# Designing a helical minibinder against a YCII-related protein

Methionine is the signature residue of this site on a YCII-related domain-containing protein. Its flexible, nonpolar side chain recurs along the target's helices and in a neighboring loop, among glutamines, glycines and prolines.

Target sequence: MSKFIVMYHARAPYMQMMQEMGATQEDMQAQMQAWMEWAGRCGDVLPEMGGPMVGNLKLTNAGSSASDRNVVGYSILEAENMAGAQAILEDHPHFKLDPSCEIEVHEVMNMPGQG

Starting sequence of the 89-residue minibinder: GRAEREALEVLDYFLSALEEIVDSLSPEQRQFVIRFLESQLDRLAALLDYVEQLIDPEGRPYTEEDVEELAAMIEELARDVAEIIRRAQ

The two are predicted to dock like this:
């Protein structure tokens, strides 16, 4: 089993996107219910369902600036491999929020002696 | 600053929706909600400490009015979070 860092991307910061979509509170309630149903299907392979994220600070040797990436949430999954992580994320509610929404997945390597 | 305000607005938006559905959640779903909200209480406490020192996380000084406004928002959200946790238990 490996851990996978899951990042939820959108075209704009979360509140801006919701305002532009004209999303109602009923829409948000439905989205939350769908997330809870997904989390329930995952069970133990979802050690962190995660949460909404704000801010996109980019730091370089030359200084800091806002990042061009709008990562609006995260989760932590456990799966045997990337194909397993992909299967867990199939039909994820994030894909239904807006056509621009994407899910980015990274596998955490298990290093010897890691804690 | 602006980043802190955005985070508080997102949290408030999520809490409003959670408040409407929490009583209908299964025990397993409630556990996910509780874990999330407990982490938000920790973040709110840390943010309140920063605001009360009149220095935002970006290093820009707050005015007295900014401090009072942000502290009030943080305290209100913390009460809302605690209430939803209580309802989910």
């Amino acid at each position: 089993m490996s851990k996978f860092i899951v990042m939820y991307h959108a075209r704009a910061p979360y509140m801006q996107m919701m305002q532009e979509m004209g999303a109602t509170q009923e829409d948000m309630q439905a989205q939350m219910q769908a997330w809870m149903e997904w989390a329930g299907r995952c069970g133990d392979v979802l050690p962190e369902m995660g949460g909404p994220m704000v801010g996109n600070l980019k730091l370089t040797n030359a200084g800091s600036s806002a990042s061009d990436r709008n990562v609006v949430g995260y989760s932590i999954l456990e799966a045997e491999n990337m194909a397993g992580a992909q299967a867990i994320l199939e039909d994820h509610p994030h894909f239904k929020l807006d056509p621009s929404c994407e899910i980015e997945v990274h596998e955490v390597m298990n290093m010897p002696g890691q804690g | 600053g602006r980043a802190e305000r955005e985070a508080l607005e997102v949290l408030d938006y999520f809490l409003s929706a959670l408040e409407e559905i929490v009583d209908s959640l299964s025990p397993e779903q409630r556990q996910f909600v509780i874990r999330f909200l407990e982490s938000q209480l920790d973040r709110l406490a840390a943010l309140l400490d920063y605001v009360e020192q009149l220095i935002d996380p970006e290093g820009r000084p707050y005015t007295e009015e900014d401090v009072e406004e942000l502290a009030a928002m943080i305290e209100e959200l913390a009460r809302d979070v605690a209430e939803i946790i209580r309802r989910a238990q």

All structures and binding effects described here are inferred by computation, and none is measured. In the starting model, the binder's first helix runs past target Val54, Pro52, Met15, Met28 and Met32, while its second helix meets target Met36, Ala39 and Met49. Mutations are always made in the binder, and each design is compared with its parent, the best sequence up to that point.

## Design 1

Aspartate in place of both Glu6 and Ala7 is strongly disfavored by the calculation. In the parent's first helix, Glu6 rests against target Val54 and Ala7 grazes it. The variant has no reliably predicted binding pose. Aspartate offers little nonpolar surface to a valine and is a poor helix former, either of which might matter, but the two mutations cannot be judged separately.

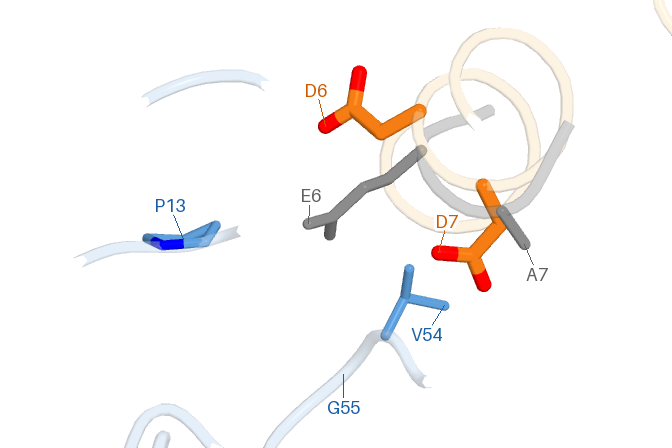
Aspartates in place of Glu6 and Ala7 are overlaid on the parent's pose, with old side chains gray, new ones orange, and target Pro13, Val54 and Gly55 blue. Here and below, any dashes link polar atoms that lie close in one sampled model; the description keeps to bonds found in a majority of the models.

## Design 2

Leucine in place of Phe32 is neutral in the calculation, so the parent stays. From the second helix, either side chain lies against target Ala39 and Met49. A smaller aliphatic group keeps these contacts, suggesting that the aromatic ring is dispensable.

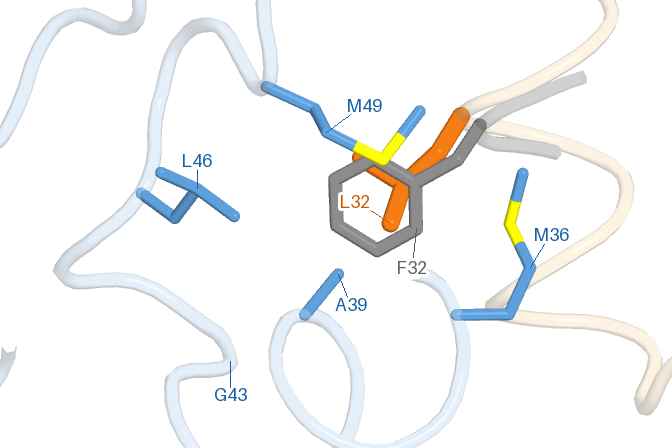
Leucine in place of Phe32 is shown with target Met36, Ala39 and Met49.

## Design 3

With isoleucine in place of Leu18, the design is neither favored nor disfavored, and the mutation is dropped. Both isomers reach from the first helix to target Met32, and binder Leu25 picks up a contact with target Met36. The flexible methionine can presumably accommodate either hydrophobic shape.

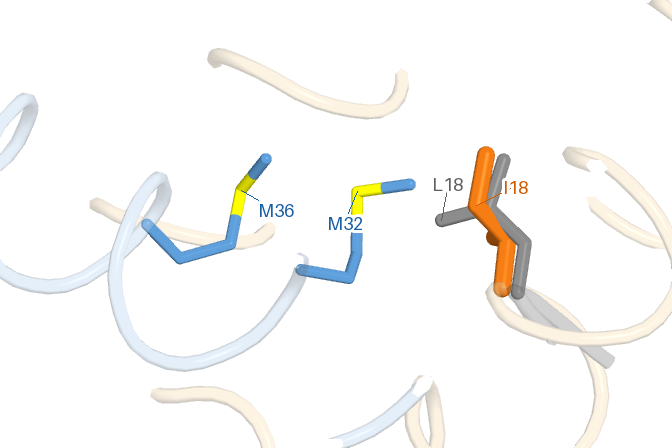
Isoleucine in place of Leu18 appears beside target Met32 and Met36.

## Design 4

Aspartate in place of Glu9 makes no appreciable difference to the calculation and is not kept. This first-helix position only brushes target Met15 before and after, so shortening the side chain while preserving its charge probably sacrifices little.

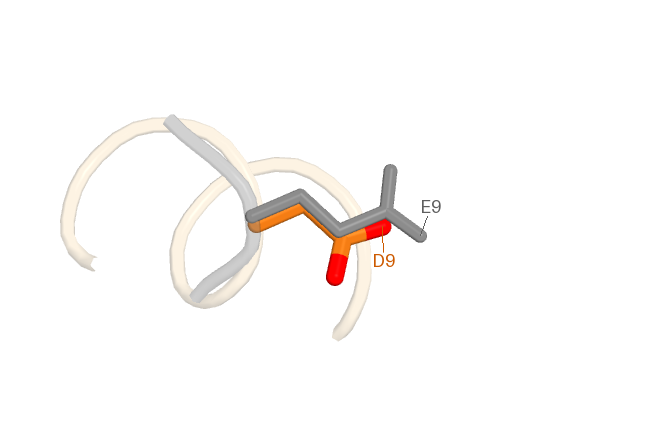
Aspartate in place of Glu9 has no target residue near enough to be drawn.

## Design 5

Glutamate in place of Leu18 is heavily disfavored by the calculation. The parent's leucine sits against target Met32, whereas the variant cannot be placed on the target with confidence. Since isoleucine is tolerated here, the likely problem is the cost of removing a carboxylate from water to face a nonpolar side chain.

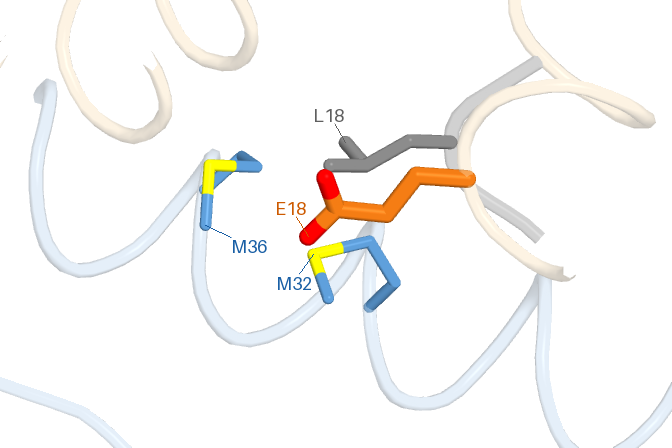
Glutamate in place of Leu18 is drawn with target Met32 and Met36.

## Design 6

Glycine in place of Ala7 comes out level with the parent, which is retained. Contact with target Val54 remains marginal, and binder Leu25 gains one with target Met36. The alanine's methyl group seems to contribute little, although tolerance of glycine does not tell us whether aspartate would fit here.

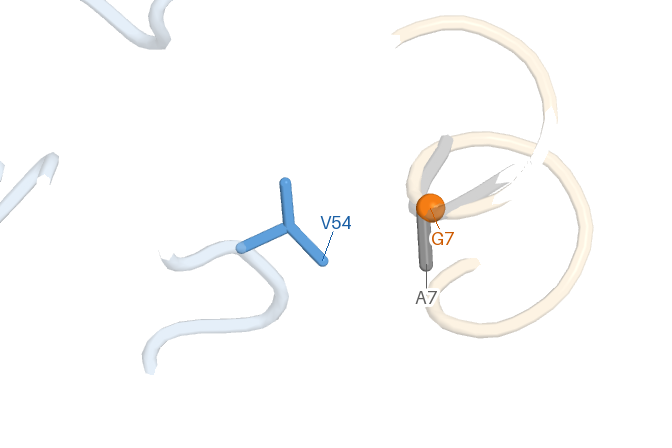
Glycine in place of Ala7 is shown near target Val54.

## Design 7

Alanine in place of Val33 is favored by the calculation, and this design becomes the parent. The second-helix residue still touches target Met36. Elsewhere, binder Ile21 gains target Gln33, binder Leu25 gains target Met36, and binder Phe32 gains target Gly43, while binder Ala17 loses target Met32.

Alanine suits a helix better than the β-branched valine, and its smaller size may let neighboring residues settle against the target. The Leu25 contact is unlikely to be the whole explanation, because it also appears in the neutral Designs 3 and 6.

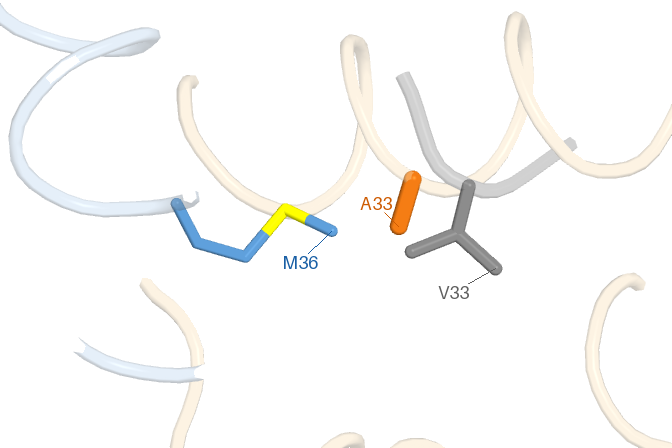
Alanine in place of Val33 appears with target Met36.

## Design 8

Isoleucine in place of Tyr13 is favored by the calculation and joins Ala33 in the parent. On the first helix, tyrosine contacts target Tyr14, Met15, Met18 and Met28. Isoleucine keeps the methionines but gives up target Tyr14. Binder Glu9 now leans on target Met15, and binder Phe14 parts from target Met28. A compact aliphatic group may fit this methionine cluster better than a long ring with a polar tip, even though it reaches fewer partners.

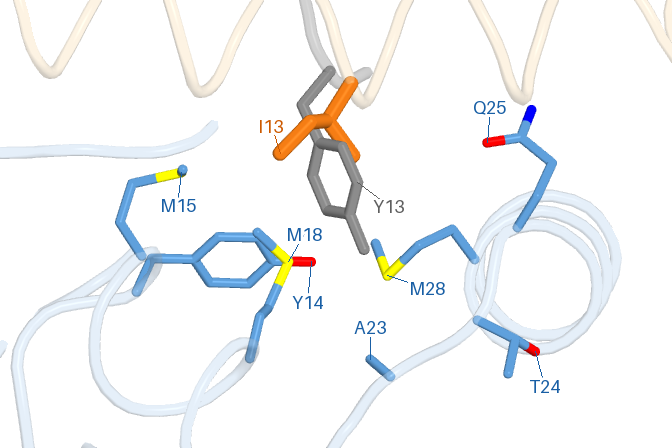
Isoleucine in place of Tyr13 is shown among target Tyr14, Met15, Met18 and Met28.

## Design 9

Alanine in place of Arg79 leaves the prediction essentially unchanged and is not adopted. The position lies on the third helix, where neither residue makes a lasting contact with the target.

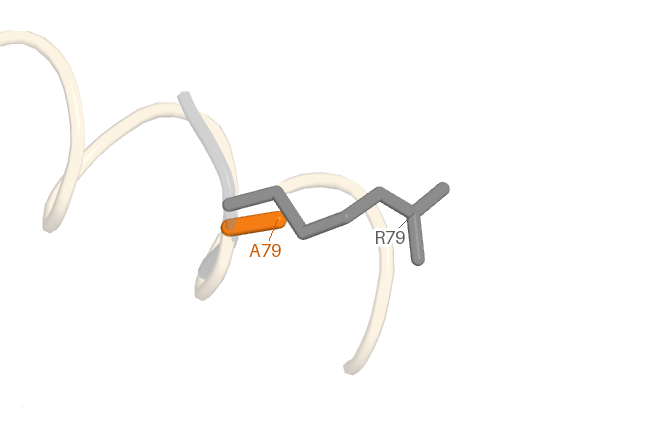
Alanine in place of Arg79 is shown with no target residue in drawing range.

## Design 10

Aspartate in place of Gln29 is disfavored by the calculation. The binder's glutamine, early in the second helix, lies against target Met36. Aspartate keeps that contact but brings its negative charge close to target Glu37, making repulsion a plausible cause.

Farther along that helix, binder Phe32 loses target Leu46 and Met49, and binder Phe36 loses target Pro52. New contacts from binder Phe14 to target Met28 and from binder Ile21 to target Gln29 apparently do not compensate.

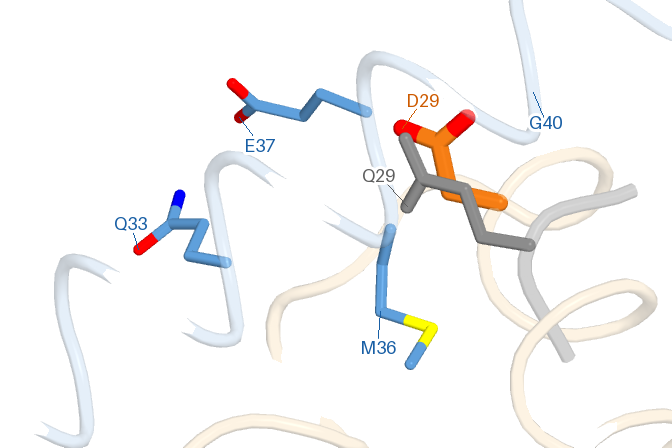
Aspartate in place of binder Gln29 is drawn with target Gln33, Met36, Glu37 and Gly40.

## Design 11

With methionine in place of Glu9, the calculation shows no preference, and the parent stands. Both side chains contact target Met15. Glutamate's methylene groups may already supply what nonpolar surface this position can use.

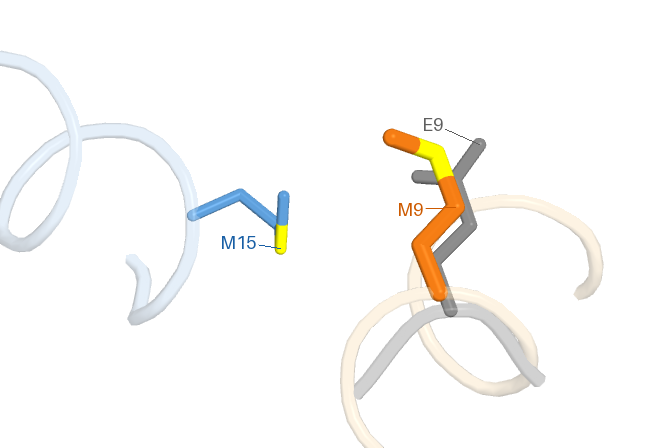
Methionine in place of Glu9 appears next to target Met15.

## Design 12

Tyrosine in place of Glu6 is strongly disfavored by the calculation. Glutamate's packing against target Val54 gives way to glancing contacts with target Pro13, Met15, Gln16 and Val54. Binder Glu9, Val10 and Ile13 lose target Met15, Tyr14 and Met18, respectively, although binder Ile21 gains target Gln29. The bulky ring seems to unseat this end of the first helix without finding a snug position of its own.

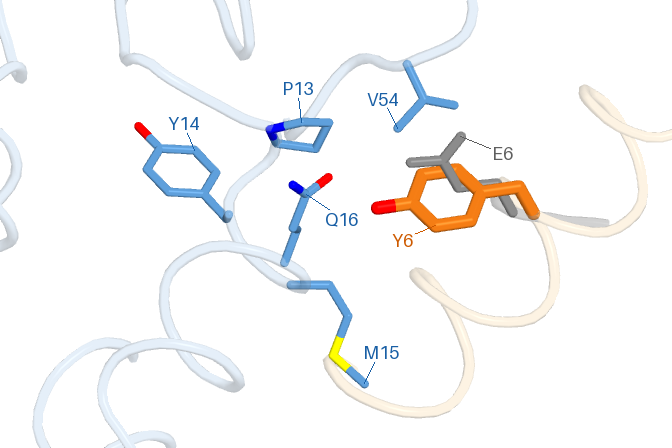
Tyrosine in place of Glu6 is shown with target Pro13, Met15, Gln16 and Val54.

## Design 13

Aspartate in place of Ser16 is computed to be neutral and is left behind. Either residue just skims target Gln25 from the first helix, and binder Ile21 gains target Gln29. The charge can probably remain in water at this polar margin, unlike one at binder position 18.

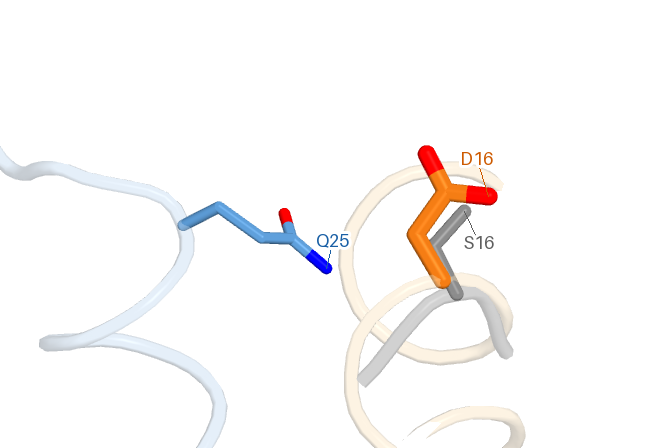
Aspartate in place of Ser16 is drawn near target Gln25.

## Design 14

Methionine in place of Ile13, together with asparagine in place of Gln29, is disfavored by the calculation. Binder Met13 keeps the methionine cluster and adds target Tyr14, while binder Asn29 still meets target Met36. Binder Phe14 and Ile21 gain target Met28 and Gln29, respectively, but binder Glu9 loses target Met15 and binder Phe32 loses target Leu46 and Met49.

The Phe32 losses echo Design 10 without an added charge, hinting that length also matters at binder position 29. However, Met13 recreates the contacts of the less favored tyrosine, so either mutation could be responsible.

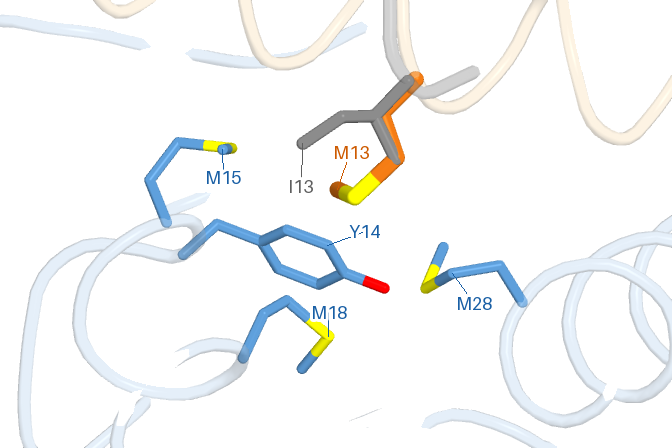
Methionine in place of Ile13 appears among target Tyr14, Met15, Met18 and Met28.

## Design 15

Alanine in place of Phe32, together with arginine in place of Gln40, is favored by the calculation, and both pass into the parent. The phenylalanine spans target Ala39, Gly43, Leu46 and Met49, of which alanine keeps only Ala39. Farther along the second helix, Gln40 has no persistent partner, whereas Arg40 lightly touches target Gly50, Gly51 and Tyr74.

Binder Arg35 gains a hydrogen bond to the backbone of target Gly43. Binder Ile21 also reaches target Gln29, and binder Gln29 reaches target Glu37, while binder Ala33 and Phe36 lose target Met36 and Pro52, respectively. Removing the ring may let the helix approach the target loop in a way that leucine did not, or the new arginine may help position it. Neither mutation is tested alone, so the gain belongs to the pair.

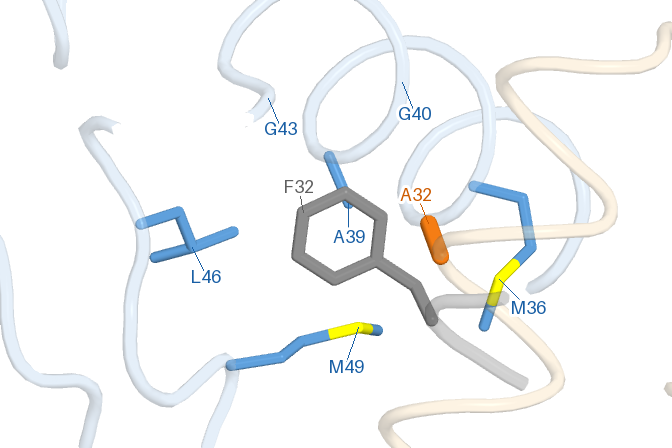
Alanine in place of Phe32 is shown with target Ala39, Gly43, Leu46 and Met49.

## Design 16

Serine in place of Arg2 and glutamine in place of Phe14 are together neither favored nor disfavored, so the parent remains. Binder position 2, in a loop, has no stable target contact in either form. Phe14 lies against target Tyr14, Met28, Met32 and Pro52, and glutamine retains only Met32 and Pro52. The contacts do not explain why losing such a well-surrounded ring carries no net cost.

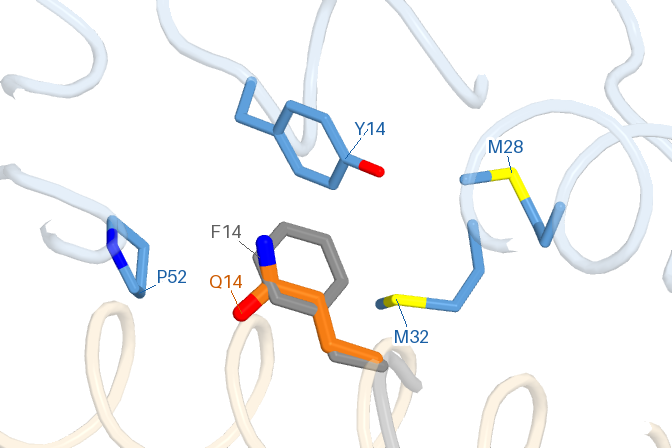
Glutamine in place of Phe14 is drawn with target Tyr14, Met28, Met32 and Pro52.

## Design 17

Lysine in place of Arg35 is roughly equivalent in the calculation and is not carried forward. Arginine hydrogen-bonds to the backbone of target Gly43 and Leu46, while lysine bonds only to Leu46. A long, positively charged donor reaching this loop may be sufficient, which cautions against attributing Design 15 to the Gly43 bond alone.

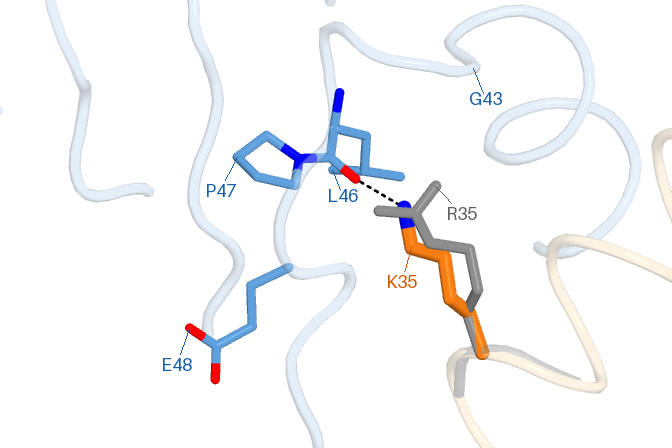
Lysine in place of Arg35 appears with target Gly43, Leu46, Pro47 and Glu48.

## Design 18

Aspartate in place of Gln29, now in the parent carrying Ala32 and Arg40, is disfavored by the calculation. Both residues contact target Met36 and Glu37, but aspartate again brings like charges together. Binder Glu6, Val10 and Ile13 lose target Val54, Pro52 and Met28, respectively, while binder Phe14 gains target Met15 and binder Phe36 gains target Met36. The same outcome in two backgrounds strengthens the inference that a short acidic side chain is ill suited here.

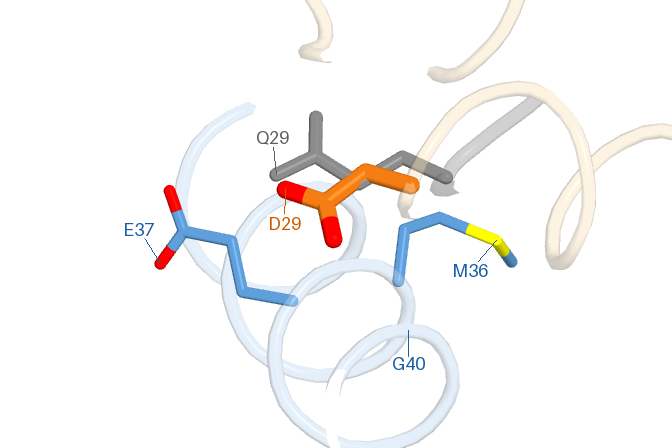
Aspartate in place of binder Gln29 is shown beside target Met36, Glu37 and Gly40.

## Design 19

Isoleucine in place of Val10, combined with tryptophan in place of Phe36, is neutral in the calculation, and neither is kept. Val10 contacts target Tyr14, Met15 and Pro52, but the larger isoleucine retains only Met15. Tryptophan preserves the contact with target Met49 and adds a hydrogen bond to the backbone of target Gly50, presumably through its indole NH. A loss on one helix may offset a gain on the other, or both changes may matter little.

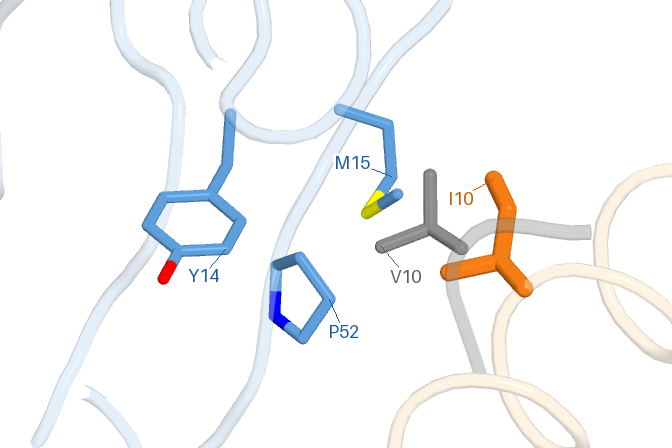
Isoleucine in place of Val10 is drawn with target Tyr14, Met15 and Pro52.

## The resulting binder

Design 15 is the best overall, with isoleucine in place of Tyr13, alanine in place of both Phe32 and Val33, and arginine in place of Gln40. The calculation strongly favors it over the starting design, and its interface is predicted with confidence.

Final sequence: GRAEREALEVLDIFLSALEEIVDSLSPEQRQAAIRFLESRLDRLAALLDYVEQLIDPEGRPYTEEDVEELAAMIEELARDVAEIIRRAQ

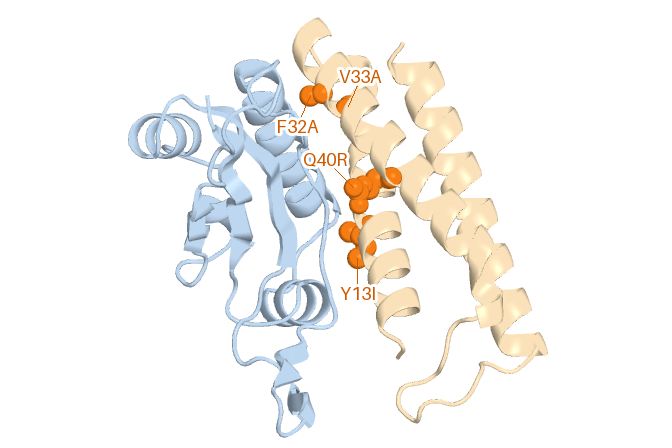
The whole final complex shows the target in pale blue and the binder in pale orange, with side chains that differ from the start as orange spheres.

## What this target wants from a binder

The predictions favor a largely nonpolar first-helix face, with binder Val10, Ile13, Phe14, Ala17, Leu18 and Ile21 covering target Met15, Met28, Met32 and their neighbors. Binder position 13 does better with isoleucine than tyrosine, and position 18 accepts leucine or isoleucine, while position 14 tolerates glutamine in the one combination tried. Glutamate is the preferred residue among those tested at binder position 6, against target Val54.

On the second helix, the predictions favor uncharged Gln29 beside target Met36 and Glu37, a small Ala33, and Ala32 paired with Arg40. Arginine or lysine at binder position 35 can bond to the target's loop backbone, and an aromatic residue at position 36 covers target Met49. The calculation argues against tyrosine at binder position 6, paired aspartates at 6 and 7, and negative charge at 18 or 29.